Antibody Fv mutants against a DUF6966 protein

The target was a DUF6966 domain-containing protein from the Brucella/Ochrobactrum group.

Target sequence: MHPDLATLCSDVDKIVAILRTHNVHGWASVLEKGASEIRLSDFHGVIRILHCYGGMGTLNDIIIYEQDGRLFDALRTRIYQKADAIRAEENTIARAGFNPLT

Starting Fv, numbered sequentially along each chain: VH: QVQLQESGGGLVQPRGSLKLSCAASGFTFQFYNMNWVRQAPGKGLEWVARILSEENGGATYYADSVRDRFTISRDDSQSMLYLQMNNLKTEDTGIYYCVRIFGRLSKDYWGQGTTLTVSS VL: DIQLTQSPSSLAVSAGEKVTMNCKSSQNVLLSTSKKIFLAWYRQKPGQSPKLLIYWASIRQSGVPDRFTGSGSGTDFTLTISSVQAEDLAVYYCKQGAKGWTFGGGTKLEIK

Folding the sequences together gives this model.
Amino acid sequence: MHPDLATLCSDVDKIVAILRTHNVHGWASVLEKGASEIRLSDFHGVIRILHCYGGMGTLNDIIIYEQDGRLFDALRTRIYQKADAIRAEENTIARAGFNPLT
Amino acid sequence: QVQLQESGGGLVQPRGSLKLSCAASGFTFQFYNMNWVRQAPGKGLEWVARILSEENGGATYYADSVRDRFTISRDDSQSMLYLQMNNLKTEDTGIYYCVRIFGRLSKDYWGQGTTLTVSS
Amino acid sequence: DIQLTQSPSSLAVSAGEKVTMNCKSSQNVLLSTSKKIFLAWYRQKPGQSPKLLIYWASIRQSGVPDRFTGSGSGTDFTLTISSVQAEDLAVYYCKQGAKGWTFGGGTKLEIK
């Protein structure tokens, strides 16, 4: 697996563990499915992760308290940044006459 | 498991037409940009055309050698990729591969190819 | 337009020998957004479709034996096979993806 996808999946595994420890199972399951799809070389996993972010009622509304809170906030931000960068670069490659990387 | 299966190749006279198909399975086809790559007998590889996913705007791109003669299209509900080839020339002869490449970050998948022969 | 020139065009070696083949691009093959090297190597065995060996110039695809090593930067790239096996009989292609897709002309490897 490409390093960028591997680090994204690793961060997702970490945030899923925090979410499950704090009984946030709905978002944990969606993120797990996204990471699973990426591990199977399915780009839909990147899109699924990005769809966890947005306005009201999304992963952005979740607050984790105590010692896990800072790590959760950092992981949430980093996961979005990595997933968005992957999607943005793919779009740039495809539109600028670049072929996708093999 | 990911599979790509091309079909529709054959023998065609110059200036004829033919439509290639590629059946995709084992992945969420609608989210992928798809490509056709060809290989003339005893020659190297040449990219032919690309179609973006709807998520990426659905744009199509063509090599200069096939522009205005070939049309790439897709049917996401059936997980099918197509290449309509018109006004065929002998230099279009070769094996045509359906190719899914996940940009910079993924394992690529190539079909087994389908053979087009353009001969009088 | 980025042109890729492969050398040699063909070579023949005995099993167990080390093989080095080269790919030279007319300009750098960096992806503008990430500055990653968009250079890949493919192996095409007789009668088969191309198979990815190396991407990002130096990263082996899953399932590719350790004897295959990709290296290089800028415009000069190398594929090395440290101990050639009989199954390595193939044509090897480099490919850039930084500006459209361009393939090299190939290096044909024969086993004596």

All structures and binding effects here were computed, and none has been tested by experiment.

1. The first mutant combined heavy Arg50Tyr in CDR-H2 with heavy Tyr109Phe in CDR-H3. The arginine had rested against target Phe98, while the tyrosine only grazed target Ser41. The pair scored below the baseline (the best design so far, here the starting Fv) and was dropped. The mutant could not be placed reliably on the target, so its contacts offered no explanation.

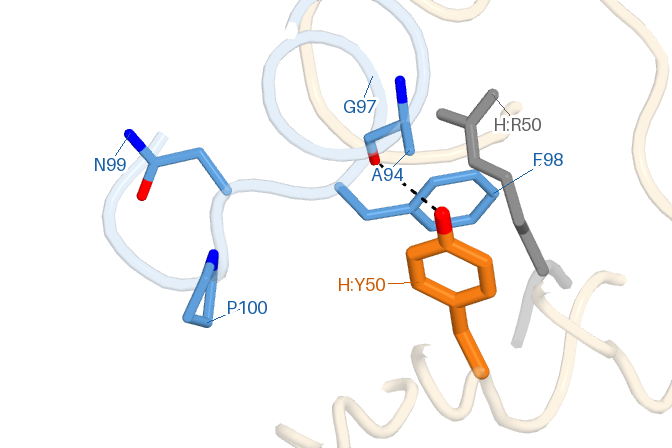
Heavy Arg50Tyr near target Ala94, Gly97 and Phe98, with the old side chain gray, the new one orange and target residues blue. Dashes in these pictures mark polar contacts in a single prediction; the description keeps to bonds found in a majority of the models.

2. Heavy Ser106His in CDR-H3 was paired with light Leu31Arg in CDR-L1. The serine had no consistent partner, and the leucine lay against target Glu89 and Ile93. This mutant was predicted to be strongly deleterious and was discarded. Its binding mode was also uncertain, though losing a hydrophobic neighbor for Ile93 may have contributed.

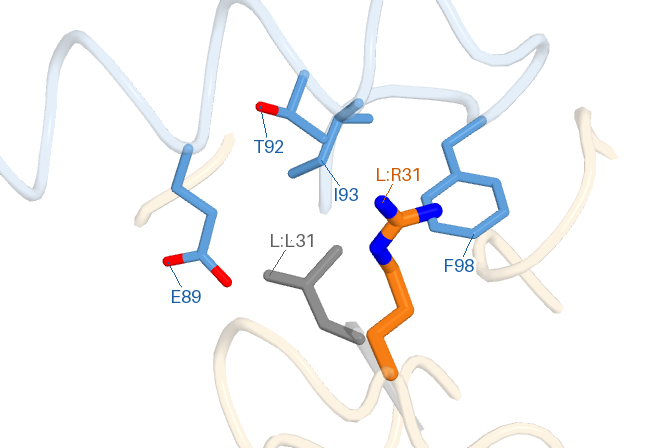
Light Leu31Arg, overlaid on the earlier design's pose, beside target Glu89 and Ile93.

3. Heavy Asn56Tyr changed a CDR-H2 residue that hydrogen-bonded to target Asn91, and heavy Arg104Leu replaced a CDR-H3 residue that touched target Ile86 and formed a salt bridge with Glu89. Together they were expected to enhance affinity, and the mutant became the baseline. The tyrosine lay along target Arg87, Glu90 and Asn91 and hydrogen-bonded to the Arg87 backbone. The leucine contacted target His2, Glu89 and Ile93, and its backbone bonded to Glu90. Better packing against this helix probably outweighed the lost salt bridge, although neither mutation was tried alone.

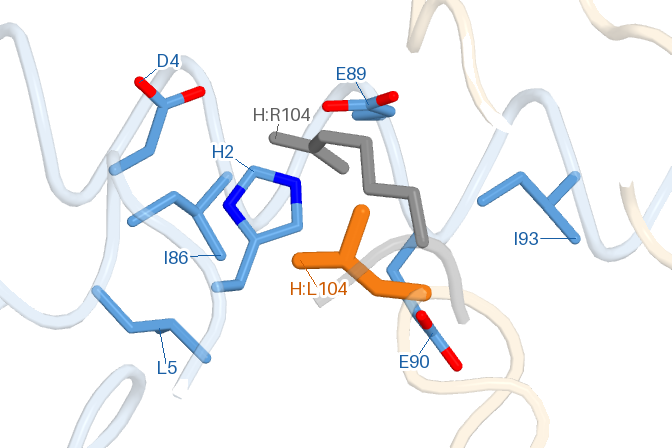
Heavy Arg104Leu among target His2, Ile86, Glu89, Glu90 and Ile93.

4. Heavy Arg50Asn came with heavy Gly103Phe in CDR-H3. In the baseline, the arginine hydrogen-bonded to the target Ala94 backbone and touched Phe98, while the glycine backbone bonded to target Glu90. The mutant scored far below the baseline and was set aside. The shorter asparagine hardly reached Ala94 or Phe98. The phenylalanine kept the backbone bond and added packing on Glu90, Ile93 and Ala94, so either the lost arginine or crowding by the ring could have been responsible.

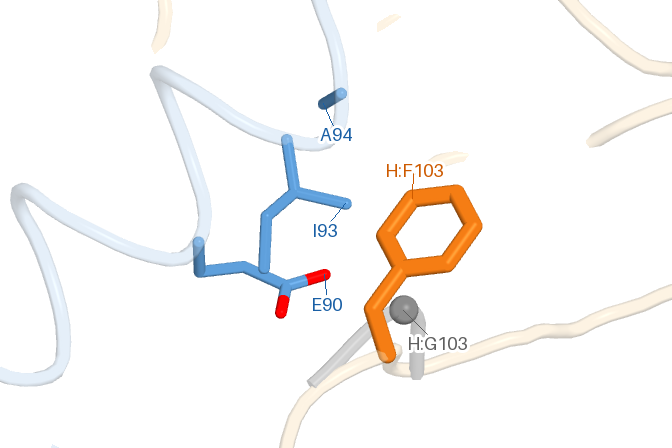
Heavy Gly103Phe beside target Glu90, Ile93 and Ala94.

5. Light Ser34Glu altered a CDR-L1 residue whose backbone hydrogen-bonded to target Glu89. It was predicted to be neutral, and serine was retained. The glutamate lay against Glu89, bringing like charges together without an evident penalty, perhaps because the site could stay solvated.

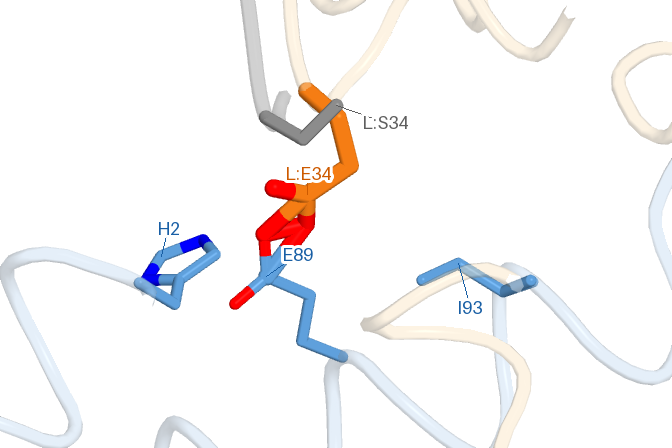
Light Ser34Glu near target His2, Glu89 and Ile93.

6. Heavy Lys107Gly removed a CDR-H3 side chain that hydrogen-bonded to target Ser41, and light Ser34Asn again changed the partner of target Glu89. The combination was expected to hurt and was not kept. The asparagine still bonded to Glu89, but the glycine made no lasting contact and heavy Phe102 lost touch with Ser41. A looser hold around Ser41 was a plausible cause.

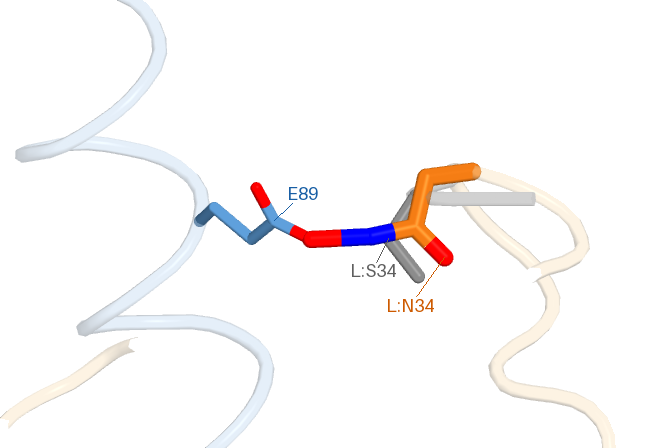
Light Ser34Asn beside target Glu89, with the old binder overlaid on the new pose.

7. Heavy Tyr32His changed a CDR-H1 residue that hydrogen-bonded to target Asp42 and the Phe43 backbone and leaned on Phe43. This single mutation was predicted to be strongly beneficial and entered the baseline. Histidine kept the backbone bond and packed against both residues. Heavy Thr28 gained hydrogen bonds to Asp42, and heavy Tyr56 reached Phe43, suggesting that the smaller ring let neighboring residues settle closer.

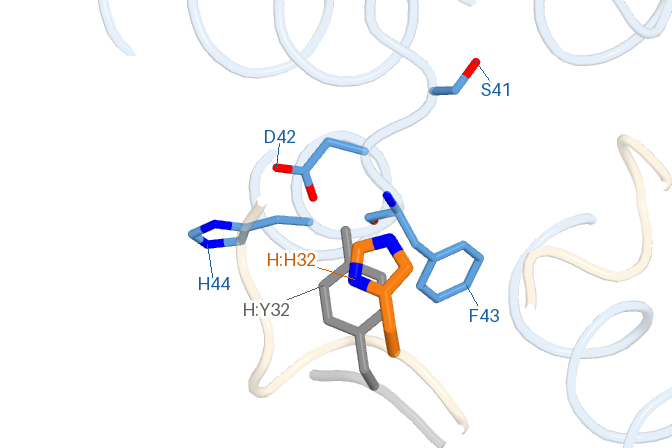
Heavy Tyr32His against target Ser41, Asp42, Phe43 and His44.

8. Heavy Phe31Tyr added a hydroxyl to a CDR-H1 ring resting on target His44 and Ile47. The mutant scored about level with the baseline, so phenylalanine stayed. Tyrosine made the same contacts, and its hydroxyl found no partner. A salt bridge between heavy Glu55 and target Arg87 disappeared at no apparent cost.

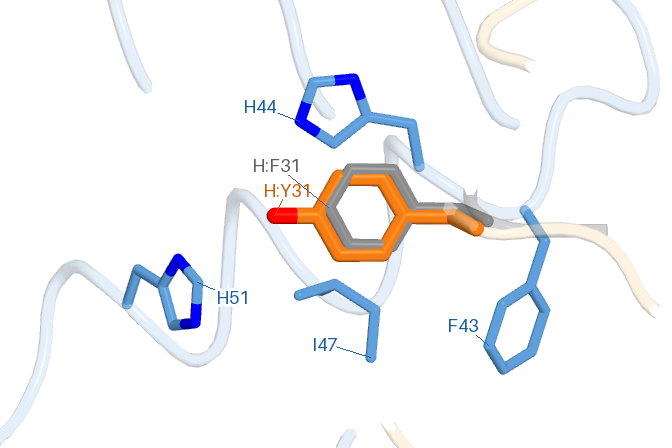
Heavy Phe31Tyr beside target His44 and Ile47.

9. Heavy His32Asn was combined with heavy Leu105Ser in CDR-H3. The histidine had contacted target Asp42 and Phe43, and the leucine target His2, Leu5 and Ser41. The pair was expected to help and was carried forward as the baseline. Asparagine hydrogen-bonded to Asp42 and the Phe43 backbone, serine bonded to Ser41, and heavy Arg100 gained a bond to the target Leu40 backbone. Small polar side chains seemed to suit this polar loop, though their separate contributions were unresolved.

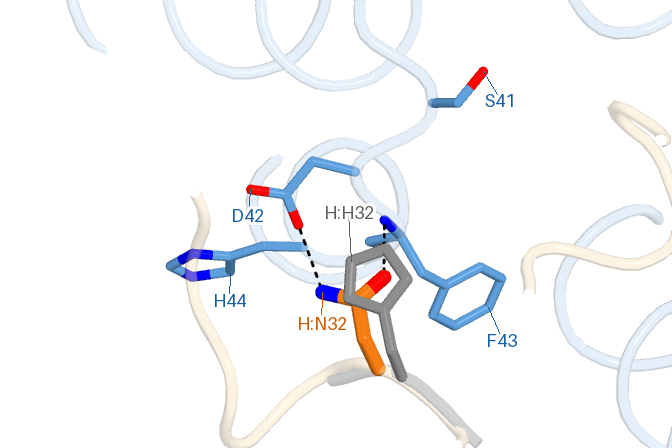
Heavy His32Asn next to target Ser41, Asp42 and Phe43.

10. Heavy Tyr56Asn restored the original residue, alongside light Gly100Ser in CDR-L3. The tyrosine had spanned target Phe43, Arg87, Glu90 and Asn91, and the glycine shared a backbone hydrogen bond with target Ala96. The mutant was expected to reduce affinity sharply and was rejected. Serine preserved that bond and touched target Phe98. Asparagine bonded to target Arg95 but packed only on Asn91, while heavy Glu55 lost Arg87, making the missing ring the likelier cause.

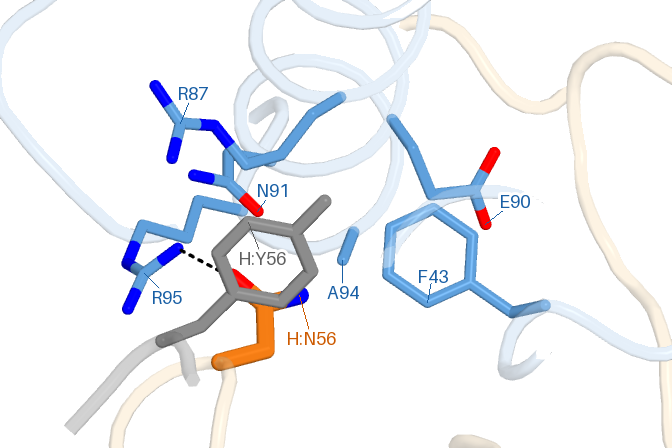
Heavy Tyr56Asn among target Phe43, Arg87, Glu90, Asn91 and Arg95.

11. Heavy Asn32Asp and light Ser34Phe replaced the hydrogen-bonding partners of target Asp42 and Glu89, respectively. The prediction was strongly deleterious, and the baseline stood. Aspartate lost the bonds to Asp42 and the Phe43 backbone and put a negative charge beside Asp42. Heavy Ser105 also let go of target Ser41. Repulsion probably disturbed this network, although the phenylalanine, which traded its site's hydrogen bond for packing on Glu89 and Ile93, may have shared the blame.

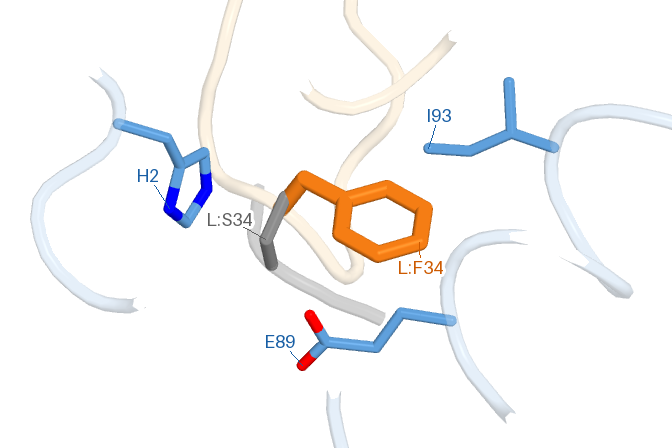
Light Ser34Phe near target His2, Glu89 and Ile93.

12. Heavy Asn32Gln lengthened the amide bonded to target Asp42 and Phe43, while heavy Tyr56Phe removed the hydroxyl bonded to the target Arg87 backbone. The pair was predicted to be neutral and was not adopted. Glutamine held Asp42 but not the Phe43 backbone, and phenylalanine kept all the tyrosine's packing. The ring therefore appeared to matter more than its hydroxyl.

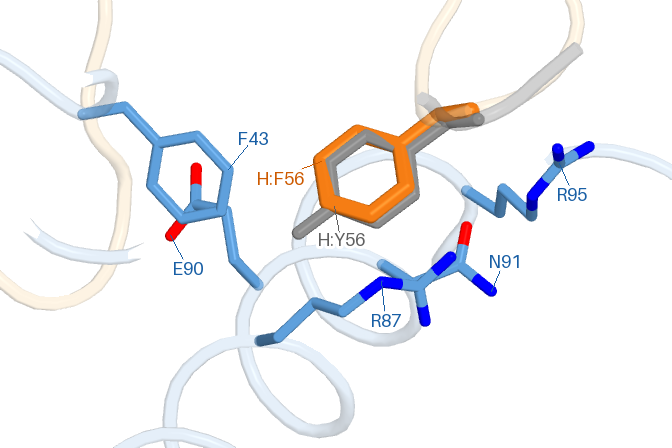
Heavy Tyr56Phe among target Phe43, Arg87, Glu90 and Asn91.

13. Heavy Asn32Tyr returned the starting residue to the site facing target Asp42 and Phe43, together with light Lys36Arg, a CDR-L1 position touching target His2. This mutant fell far below the baseline and was dropped. Tyrosine made the same hydrogen bonds as asparagine, but heavy Thr28, Arg100 and Ser105 lost bonds to the target's Leu40–Asp42 stretch. Its bulk probably held the loop away, consistent with mutant 7. The arginine only brushed target His2 and Pro3 and may also have contributed.

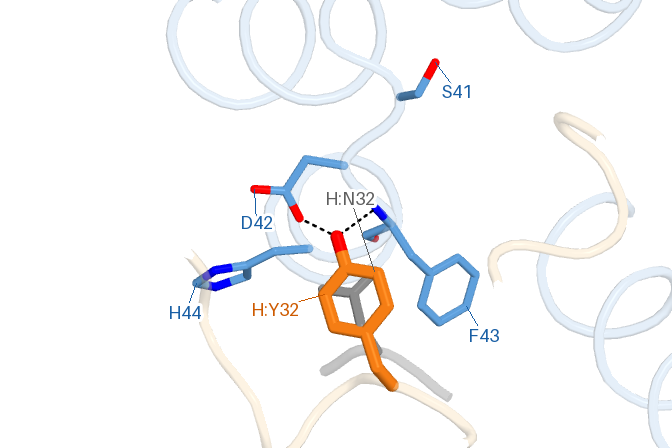
Heavy Asn32Tyr against target Ser41, Asp42, Phe43 and His44.

14. Heavy Phe31Ser and heavy Phe102Leu replaced two aromatic rings. The first had covered target His44 and Ile47, and the second, in CDR-H3, sat among target Leu5, Ser41, Asp42, Phe43, Val46 and Glu90. The mutations were expected to reduce affinity and were not retained. Serine hydrogen-bonded to His44 but lost Ile47, and leucine reached only Phe43 and Glu90. Both likely left hydrophobic surface poorly covered.

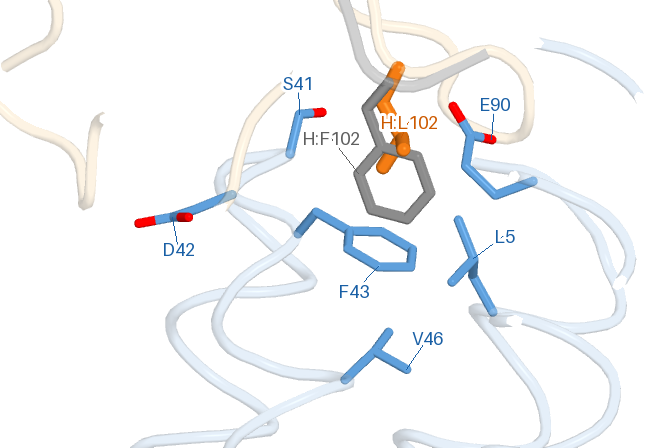
Heavy Phe102Leu amid target Leu5, Phe43, Val46 and Glu90.

15. Heavy Asn33Arg in CDR-H1 accompanied heavy Arg50Phe. The asparagine had scarcely met target Glu90 and Ala94, whereas the arginine bonded to the Ala94 backbone and touched Phe98. The pair was expected to hurt substantially, leaving the baseline unchanged. The new arginine formed a salt bridge with Glu90, and the phenylalanine packed on Ala94 and Phe98 but could not make the backbone bond. Heavy Leu52, Tyr56 and Tyr61 all lost contacts, suggesting that the new side chains displaced established packing.

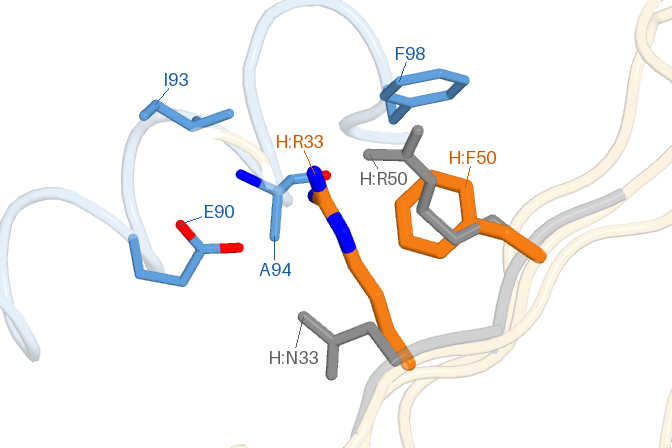
Heavy Asn33Arg and Arg50Phe near target Glu90, Ala94 and Phe98.

The best design was mutant 9, which carried heavy Tyr32Asn, Asn56Tyr, Arg104Leu and Leu105Ser. It scored far above the starting Fv, and its interface was predicted with confidence.

Final sequence: VH: QVQLQESGGGLVQPRGSLKLSCAASGFTFQFNNMNWVRQAPGKGLEWVARILSEEYGGATYYADSVRDRFTISRDDSQSMLYLQMNNLKTEDTGIYYCVRIFGLSSKDYWGQGTTLTVSS VL: DIQLTQSPSSLAVSAGEKVTMNCKSSQNVLLSTSKKIFLAWYRQKPGQSPKLLIYWASIRQSGVPDRFTGSGSGTDFTLTISSVQAEDLAVYYCKQGAKGWTFGGGTKLEIK

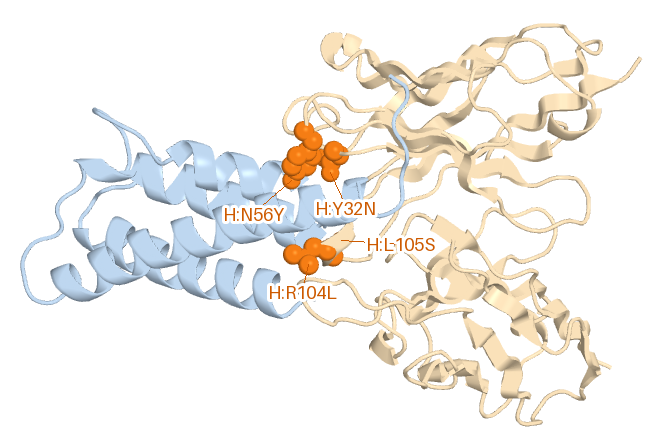
The final complex, with the target pale blue, the binder pale orange and side chains that differ from the start as orange spheres.

The predictions favored neutral polar partners for the target's Leu40–Phe43 stretch: a residue smaller than tyrosine at heavy 32, such as asparagine or histidine, supported by heavy Thr28, Arg100 and Ser105. On the surrounding helices they favored packing, with an aromatic ring at heavy 56 across target Phe43 and Arg87–Asn91, leucine at heavy 104 against Ile86 and Ile93, phenylalanine at heavy 102 by Leu5 and Val46, and a ring at heavy 31 over His44 and Ile47. Heavy Arg50 looked worth keeping beside target Ala94 and Phe98, although it was only ever replaced in double mutants.

The models argued against tyrosine at heavy 32 and, less directly, against aspartate there, added bulk at heavy 33 or 103, and arginine at light 31. Salt bridges to target Glu89 or Glu90 did not reliably improve predicted affinity when packing was given up for them.